# Tracing antibody side chains across a YdeI/OmpD-associated protein

The target was a YdeI/OmpD-associated family protein from Sphingomonas, possibly a single domain of it: MPDASFEIALPFDQKTVFGRTRAPVLVTINGHSWRSTVTTIGGTPWLPLRQSNREAAGVREGVAMEVTVTLDTAPRSVDPPEDLRAAIEAAGAWPAWKKLSFTHQREHVEAIEGAKKPETRARRIAKCVAMLSA

The starting binder was an antibody Fv: VH: EVKLVESGGGLVQPGGSLSLSCAASGFTFSDFPMTWVRQPPGKALEWLALIFSKSGGETTEYSASVKGRFTISRDNSQSILYLQMNALRAEDSATYYCTRIYSDENGMDYWGQGTTLTVSS VL: DIQMTQSPASLSVSVGETVTITCRATKNIDEELAWYQQKQGRSPQLLVYAASDLADGVPSRFSGSGSGTQFSLRINSLQSEDFGNYYCQHGYKFPLTFGGGTKLEIK

The two are predicted to dock like this:
């Protein structure tokens, strides 16, 4: 994982609420929404909040904010942006992309889309494709 | 690139104390739960302790084998994980690994190279 | 506490064969099971999480399955680099526990 992750403790037991310890969810903070997975760590319910999503949602330490978490019934896949998709296809790496977990697909897309400079975006795309082609 | 590097292992007498550290780089350390896992020579892996991320309140959990004797802690400003080990016994002799938990996977996705503790009289 | 029992304790198999290693939990752990590979003299590496999901970079010849109390790791078309020790580990409830390990020897 090249980028930092952030996690928050959930105030509820996801197995009781969603019927399973691992639940696909849609998370919304300050109008920014993304797909994630509620998990457990030794029985402690947990929702990761990655740096790219923290930045996109404007999350700041010590600032209270409303978090909405809903069960995500959509198929578990991530649509890569057109430039990433083209690079994956040009390298013949689409089968490898499809074998990545939803979480890792999401992390790659979020890291690429969070790049502010075009050269940073290009480097992150190249890194993703290189990993898939290994 | 994520890296975890343990240090502080050595030879200690029974009843002694030793502090291990784990230097982390390549990720936002404070965002991740961290654990210590040990492996006696030729034996299975044993989980020892976990400390939650900053957002998780940095709460701690211990295995029964070390509870009360070992203390896990973290310095998020320096990205260092610690294990203070007191009242050491011969059965504590092992290689000690620092690991990161990636919460989406509920798995120990990165491991250090390990540092070796020998407790002998 | 939840105990993990692995079998077999050791295996000796030839390159190209298919291997199945099992792990049994004494209580339900849903799908909160991980598999690790540890080659001689090296640190463990995560292979499988959530019972059946492959970690990044893990070859597709590895697959995990199971839920509840019964779990398996399958290695198809075994390669020489696959020898070493394999451990399961549950993350369902503290304390976290590992199985006793399975030593895979290539012959």
């Amino acid at each position: 994982m090249p980028d930092a992750s952030f996690e928050i403790a959930l105030p509820f037991d996801q197995k009781t609420v969603f019927g399973r310890t691992r639940a696909p969810v849609l998370v919304t903070i300050n109008g920014h929404s993304w797909r994630s997975t509620v998990t457990t760590i030794g029985g402690t319910p947990w929702l990761p909040l990655r740096q790219s999503n923290r930045e996109a949602a404007g999350v700041r330490e010590g600032v209270a904010m409303e978090v909405t978490v809903t069960l995500d019934t959509a198929p578990r896949s991530v649509d890569p942006p057109e430039d990433l998709r083209a690079a994956i296809e040009a390298a013949g790496a689409w089968p490898a992309w499809k074998k990545l977990s939803f979480t890792h697909q999401r992390e790659h897309v979020e890291a690429i889309e969070g790049a502010k400079k075009p050269e940073t975006r290009a480097r992150r795309i190249a890194k993703c494709v290189a990993m898939l082609s290994a | 690139e994520v890296k975890l590097v343990e240090s502080g292992g050595g030879l200690v007498q029974p009843g002694g104390s030793l502090s291990l550290s784990c230097a982390a780089s390549g990720f936002t350390f404070s965002d991740f739960p961290m654990t210590w896992v040990r492996q006696p020579p030729g034996k299975a892996l044993e989980w020892l302790a976990l400390i939650f991320s900053k957002s998780g309140g940095e709460t701690t959990e211990y295995s029964a084998s070390v509870k009360g004797r070992f203390t896990i802690s973290r310095d998020n400003s320096q990205s260092i994980l610690y294990l203070q080990m007191n009242a050491l016994r011969a059965e504590d002799s092992a290689t000690y690994y620092c690991t990161r938990i990636y919460s989406d996977e509920n798995g120990m996705d990165y491991w250090g190279q390990g540092t070796t503790l020998t407790v002998s009289s | 506490d939840i105990q993990m029992t692995q079998s077999p304790a050791s295996l000796s198999v030839s390159v190209g064969e298919t291997v199945t290693i099992t792990c049994r939990a004494t209580k339900n752990i849903d799908e909160e099971l991980a598999w690790y590979q540890q080659k001689q003299g090296r640190s463990p590496q995560l292979l499988v999480y959530a019972a059946s999901d492959l970690a990044d970079g893990v070859p597709s010849r590895f697959s995990g399955s199971g839920s509840g109390t019964q779990f398996s790791l399958r290695i198809n078309s075994l390669q020489s680099e696959d020898f070493g020790n394999y451990y399961c580990q549950h993350g369902y409830k503290f304390p976290l526990t590992f199985g006793g390990g399975t030593k895979l020897e290539i012959k």

The site comprised the target's N-terminal stretch from Pro2 to Glu7, helical Lys15, the Arg20–Arg22 loop, and strand residues between Thr39 and Pro48 with their Gly42–Gly43 turn. Glu61 lay alongside. The starting antibody had no reliably predicted position on the target.

All structures and binding effects here were computed, and none was measured. H: and L: mark the antibody's heavy and light chains, each numbered sequentially, and unprefixed residues belong to the target. The starting design served as the initial running best.

## 1. H:N106L and L:D56H

Leucine replaced H:Asn106 in CDR-H3, and histidine replaced L:Asp56 in CDR-L2. Neither original residue had assignable contacts. The mutant scored below the start and was dropped. Its placement also remained uncertain, so no structural explanation was available.

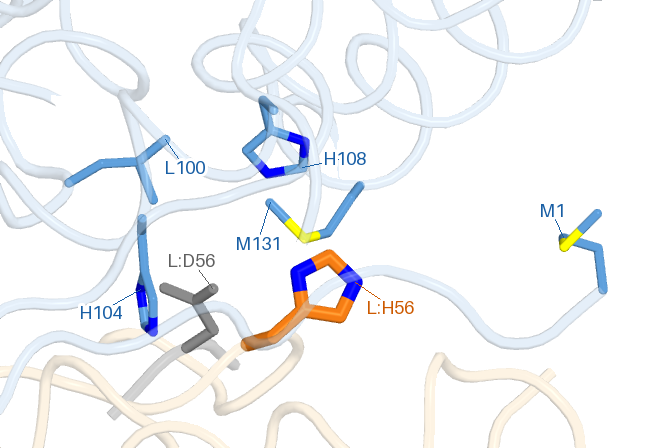
L:D56H is shown with Met1, His104 and His108, with the old side chain gray, the new one orange and target residues blue. Each close-up shows one of several predicted models, with close polar atoms joined by dashes; the description keeps to bonds found in a majority of the models.

## 2. H:E105L and L:K93I

Two charged residues without known partners, H:Glu105 in CDR-H3 and L:Lys93 in CDR-L3, became aliphatic. The prediction was essentially unchanged, and the start remained the running best. Extra hydrophobic surface here had not settled the antibody onto a site.

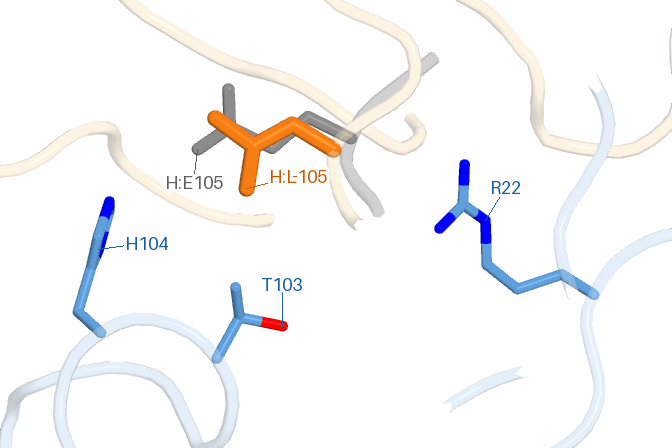
H:E105L is shown with Arg22, Thr103 and His104.

## 3. H:Y110W

H:Tyr110, at the end of CDR-H3 and with no defined contacts, was enlarged to tryptophan. This mutant scored level with the start and was not kept. The larger ring left the binding mode unresolved.

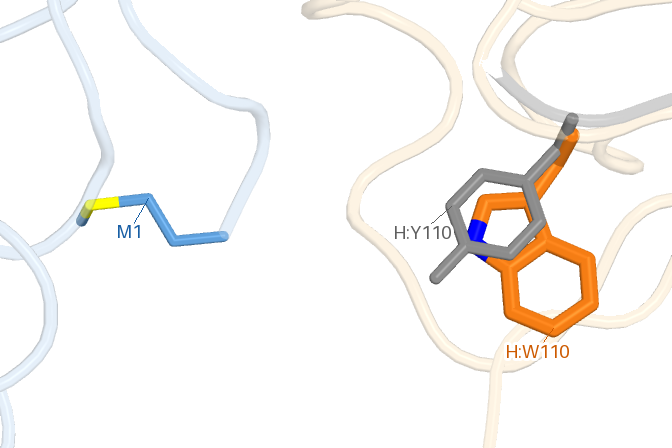
H:Y110W is shown with Met1.

## 4. H:P33Y and H:R100L

H:Pro33 in CDR-H1 became tyrosine, while H:Arg100 at the base of CDR-H3 became leucine. Their original contacts were unknown. The pair underperformed in silico and was discarded. With no trustworthy complex, neither change could be singled out.

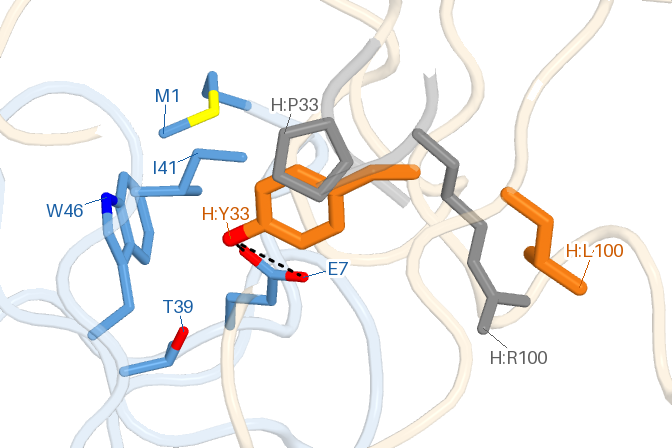
H:P33Y and H:R100L are shown with Glu7, Ile41 and Trp46.

## 5. H:F52R and L:E32N

Arginine replaced H:Phe52 in CDR-H2, and asparagine replaced L:Glu32 in CDR-L1, again without established partners. By the model, the mutant was less likely to bind, so the start stayed. It had given up an aromatic ring and an acid, but its uncertain placement could not show which mattered.

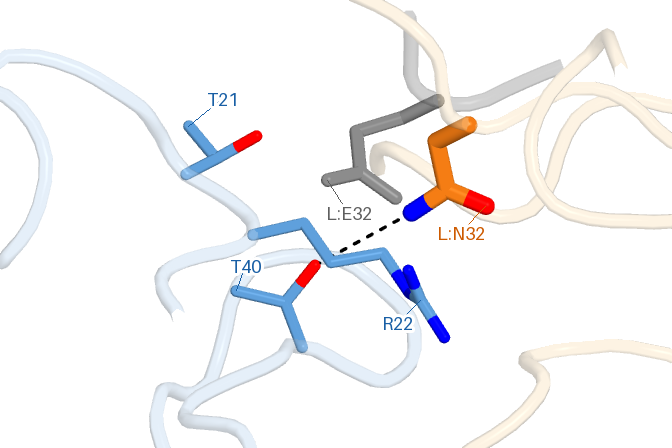
L:E32N is shown with Thr21, Arg22 and Thr40.

## 6. H:S55R and H:S103F

Two serines with no assigned contacts, H:Ser55 in CDR-H2 and H:Ser103 in CDR-H3, became arginine and phenylalanine. The result was a large predicted gain, and this mutant became the running best.

A well-defined complex now appeared. H:Arg55 hydrogen-bonded to the Ser5 backbone, lay against Phe6 and formed a salt bridge with Glu61. H:Phe103 nestled against Glu7, Ile41 and Trp46, with its backbone hydrogen-bonded to Thr39. A long cation reaching an acid and a ring covering exposed hydrophobic side chains plausibly anchored the antibody together.

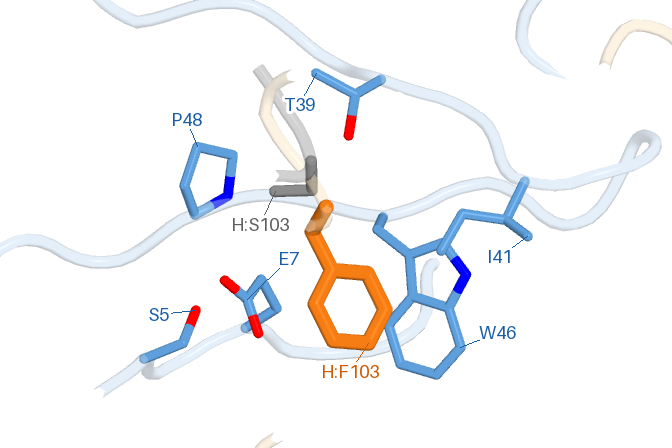
H:S103F is shown with Glu7, Thr39, Ile41 and Trp46.

## 7. H:P33D and H:Y110E

Acids replaced H:Pro33, which rested on Ile41, and H:Tyr110, which rested on Met1. The mutant scored far below the running best and was rejected. It no longer had a dependable docking position. Carboxylates are costly to strip of water, and these nonpolar neighbours probably offered little compensation.

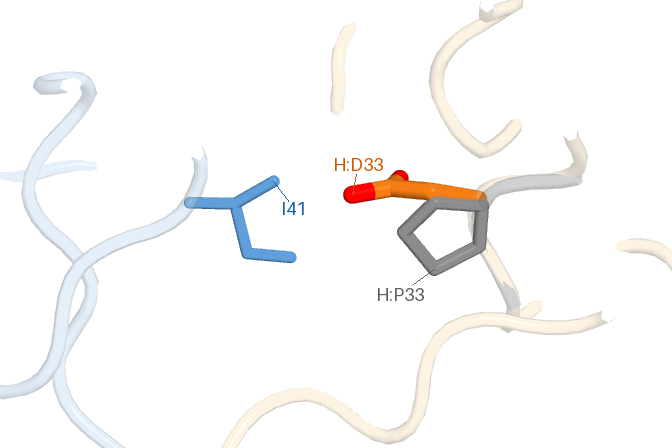
H:P33D is shown with Ile41.

## 8. L:D30P

Proline replaced L:Asp30 in CDR-L1. The aspartate had packed and formed a salt bridge with Lys15, and hydrogen-bonded to the backbone and side chain of Thr21. This one change caused a large predicted loss and was not retained.

The antibody's placement became uncertain again. Proline cannot supply a carboxylate's interactions and may also have distorted the loop.

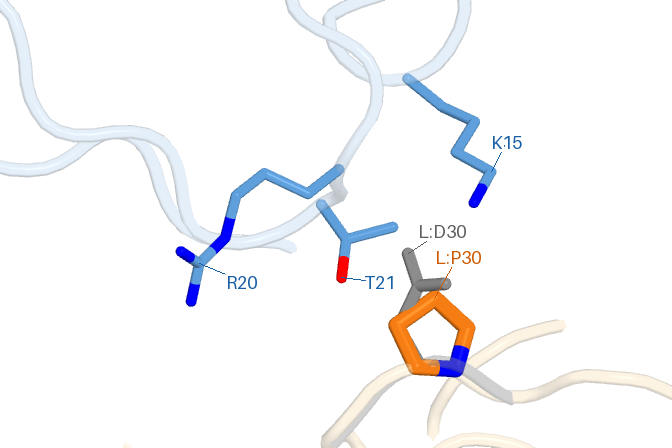
L:D30P is shown with Lys15, Arg20 and Thr21.

## 9. H:D31Q and L:E31Q

Both acids became glutamine. H:Asp31 in CDR-H1 had lain against Ser5 and hydrogen-bonded to its backbone, while L:Glu31 in CDR-L1 paired with Arg20. The modelled interface deteriorated sharply, and the running best stood.

H:Gln31 packed against Ala4 instead, and L:Gln31 made only a hydrogen bond to Arg20. Packing on Lys15 passed from L:Asp30 to L:Tyr92. Apparently the neutral amides were poor substitutes at one or both positions.

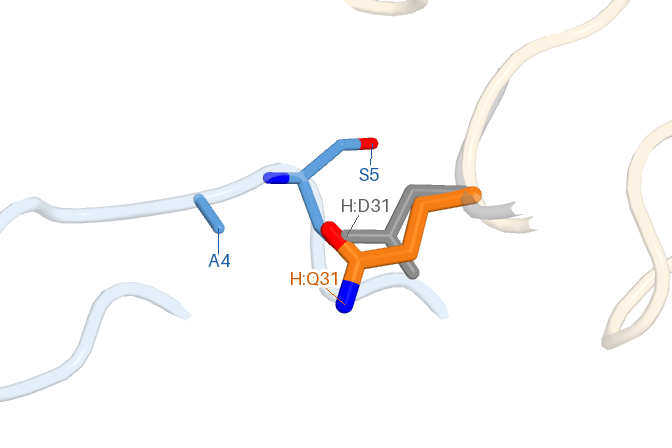
H:D31Q is shown with Ala4 and Ser5.

## 10. H:G26I and H:E105Q

H:Gly26 in CDR-H1, which grazed Asp3, became isoleucine. H:Glu105, which touched Met1 and hydrogen-bonded through its backbone to Arg22, became glutamine. The mutant outperformed the running best in silico and replaced it.

H:Ile26 still only brushed Asp3. H:Gln105 kept the backbone bond but left Met1, and L:Asp30 stopped packing against Lys15. These contacts did not explain the gain, which may have involved loop conformation or overall charge.

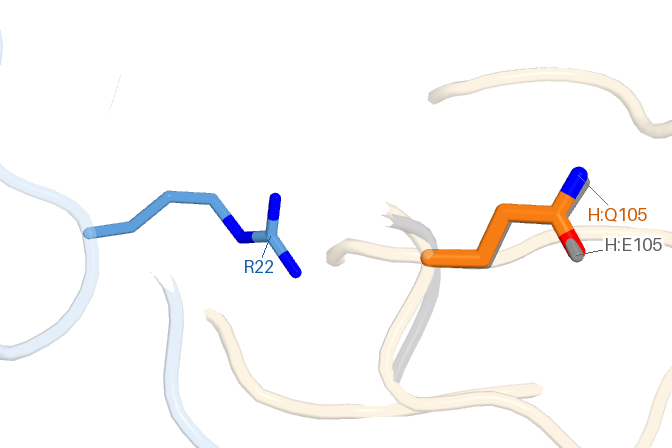
H:E105Q is shown with Arg22.

## 11. H:Y102R

Arginine replaced H:Tyr102 in CDR-H3, whose ring had leaned on Pro2. The modelled interface improved, and the change was carried into a new running best.

H:Arg102 merely skimmed Ile41. L:Asp30 regained its packing with Lys15, while H:Ile101 loosened from Ile41 and H:Asp104 from Pro48. No new arginine interaction accounted for the benefit, so it may have been indirect.

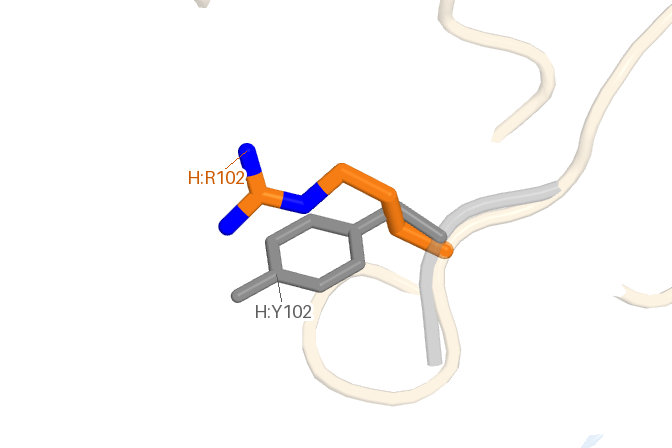
H:Y102R is shown with no target residue close enough to draw.

## 12. H:F32M and L:A50P

Methionine replaced H:Phe32 in CDR-H1, which spanned Asp3, Ala4 and Ser5. Proline replaced L:Ala50 in CDR-L2, which sat against Arg22. By the model, this mutant was much less likely to bind, and it was set aside.

H:Met32 reached only Asp3, whereas L:Pro50 still met Arg22. H:Asn106 lost its hold on Thr40, although H:Arg55, H:Ile101 and H:Asp104 gained packing. The flexible methionine may have supported the N-terminal stretch less well than a flat ring, but strain from proline was also possible.

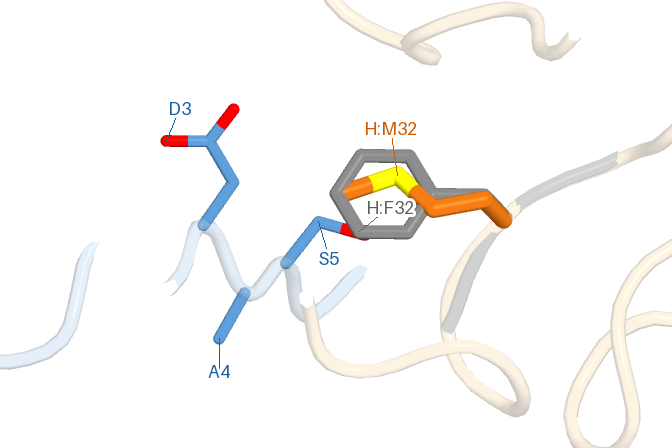
H:F32M is shown with Asp3, Ala4 and Ser5.

## 13. H:R55S and H:F103S

Both positions returned to serine. H:Arg55 had engaged Ser5, Phe6, Glu7 and Glu61, and H:Phe103 had covered Glu7, Ile41 and Trp46. A large predicted loss followed, and the reversion was rejected.

H:Ser55 scarcely reached Glu7 and Trp46. H:Ser103 kept the backbone bond to Thr39 but packed only against Ile41. H:Phe27 and H:Thr28 lost Asp3, and new contacts, including a salt bridge from H:Lys54 to Glu61, did not compensate. This supported the arginine and phenylalanine as a pair without separating their contributions.

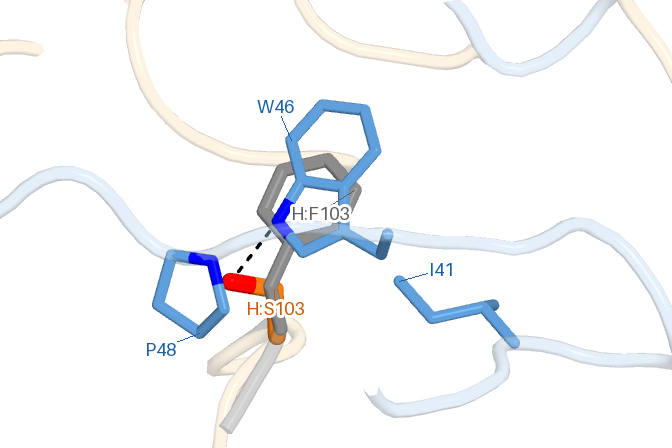
H:F103S is shown with Ile41, Trp46 and Pro48.

## 14. H:I26V and H:I101V

Two isoleucines were shortened to valine. H:Ile26 had brushed Pro2 and Asp3, and H:Ile101 in CDR-H3 had brushed Ile41. The mutant scored on a par with the running best, which was retained. The valines still grazed Asp3 and Ile41, suggesting that the missing methyl groups had contributed little.

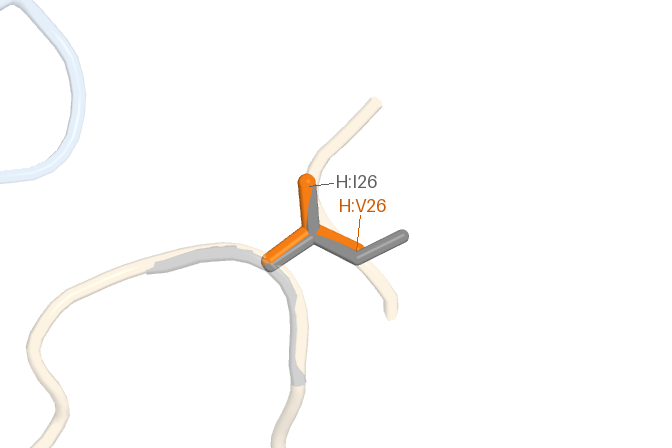
H:I26V is shown with no target residue near enough to draw.

## 15. H:I26L

H:Ile26, at the fringe beside Pro2 and Asp3, was exchanged for leucine. There was no appreciable predicted gain or loss, and isoleucine stayed. H:Leu26 made only glancing contact with Asp3. As with valine, the exact aliphatic shape seemed unimportant here.

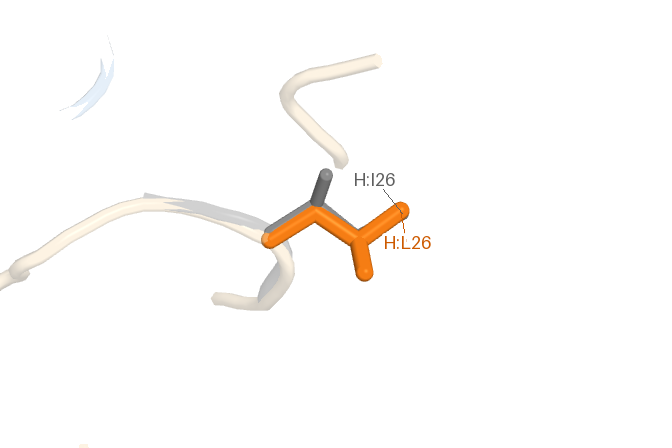
H:I26L is shown with no target residue within drawing range.

## 16. H:G56M and L:F94L

H:Gly56 in CDR-H2, just touching Trp46, became methionine. Leucine replaced L:Phe94 in CDR-L3, which packed against Ile41 and Gly42 and made a main-chain hydrogen bond with Gly42. The mutant badly underperformed in silico and was dropped.

H:Met56 gained packing with Glu7 and Trp46, but L:Leu94 kept only its packing with Gly42. H:Phe52 lost Thr44 and Trp46, and H:Asn106 lost Ile41. Methionine may have crowded out H:Phe52, or the smaller leucine may have loosened the grip on the turn.

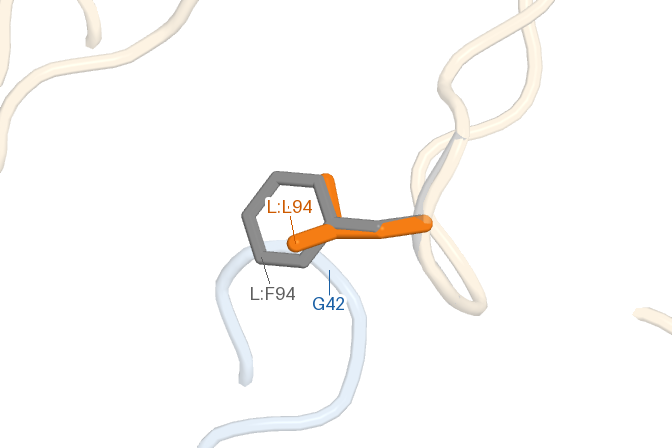
L:F94L is shown with Gly42.

## 17. L:D30G and L:A50G

Glycine replaced both L:Asp30, the partner of Lys15 and Thr21, and L:Ala50, which rested against Arg22. The modelled interface deteriorated severely, so neither change was kept.

The glycines only grazed Thr21 and Arg22, respectively. L:Phe94 lost Ile41 and its bond to Gly42, and H:Phe52 lost Thr44, despite gains elsewhere such as a salt bridge from L:Asp53 to Arg22. Rigid proline and flexible glycine at L:30 had both accompanied large losses, which pointed to the missing carboxylate, though L:A50G may have contributed.

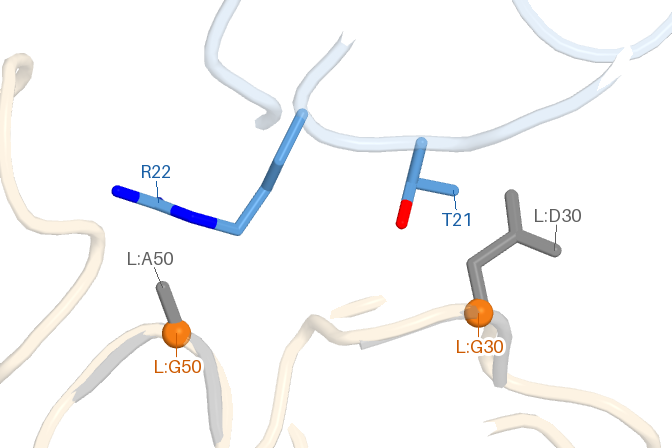
L:D30G and L:A50G are shown with Thr21 and Arg22.

## What this target wants from a binder

The overall best was mutant 11, which carried H:G26I, H:S55R, H:Y102R, H:S103F and H:E105Q. It scored far above the start and had a confidently predicted interface.

Its sequence was: VH: EVKLVESGGGLVQPGGSLSLSCAASIFTFSDFPMTWVRQPPGKALEWLALIFSKRGGETTEYSASVKGRFTISRDNSQSILYLQMNALRAEDSATYYCTRIRFDQNGMDYWGQGTTLTVSS VL: DIQMTQSPASLSVSVGETVTITCRATKNIDEELAWYQQKQGRSPQLLVYAASDLADGVPSRFSGSGSGTQFSLRINSLQSEDFGNYYCQHGYKFPLTFGGGTKLEIK

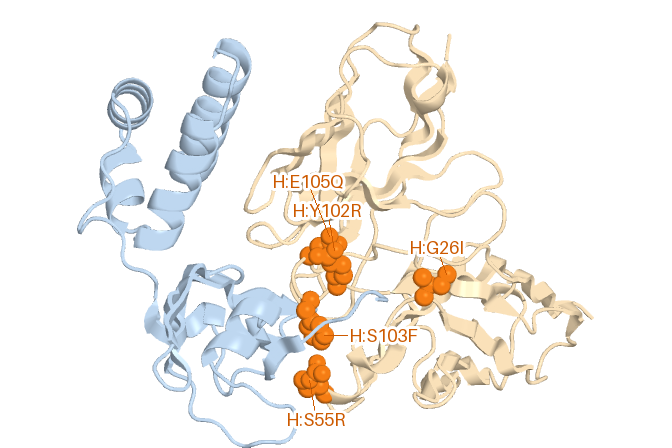
The final complex is shown with the target pale blue, the binder pale orange and side chains differing from the start as orange spheres.

The predictions favored a long cation at H:55, reaching Glu7 and Glu61, together with an aromatic ring at H:103 over Ile41 and Trp46. H:Phe52 and L:Phe94 extended that packing, H:Asn106 held Thr40, and CDR-L3 backbone bonds secured Gly42 and Gly43.

On the basic flank, the model favored acids. L:Asp30 paired with Lys15, L:Glu31 with Arg20 and L:Glu32 with Arg22, with L:Asp30 the best supported by a change of its own. Along the N-terminal stretch, H:Thr28 and H:Asp31 supplied hydrogen bonds, H:Phe32 a flat surface and H:Arg100 a salt bridge to Asp3. Arginine was preferred to tyrosine at H:102 for unclear reasons, while H:26 and H:101 tolerated small aliphatic exchanges.

The predictions disfavored removing the CDR-L1 acids, adding acids beside Ile41 and Met1, shrinking the contacting aromatics, adding bulk at H:56, and putting proline or glycine at L:30 or L:50. Most of these cautions came from paired changes, so their individual weights remained uncertain.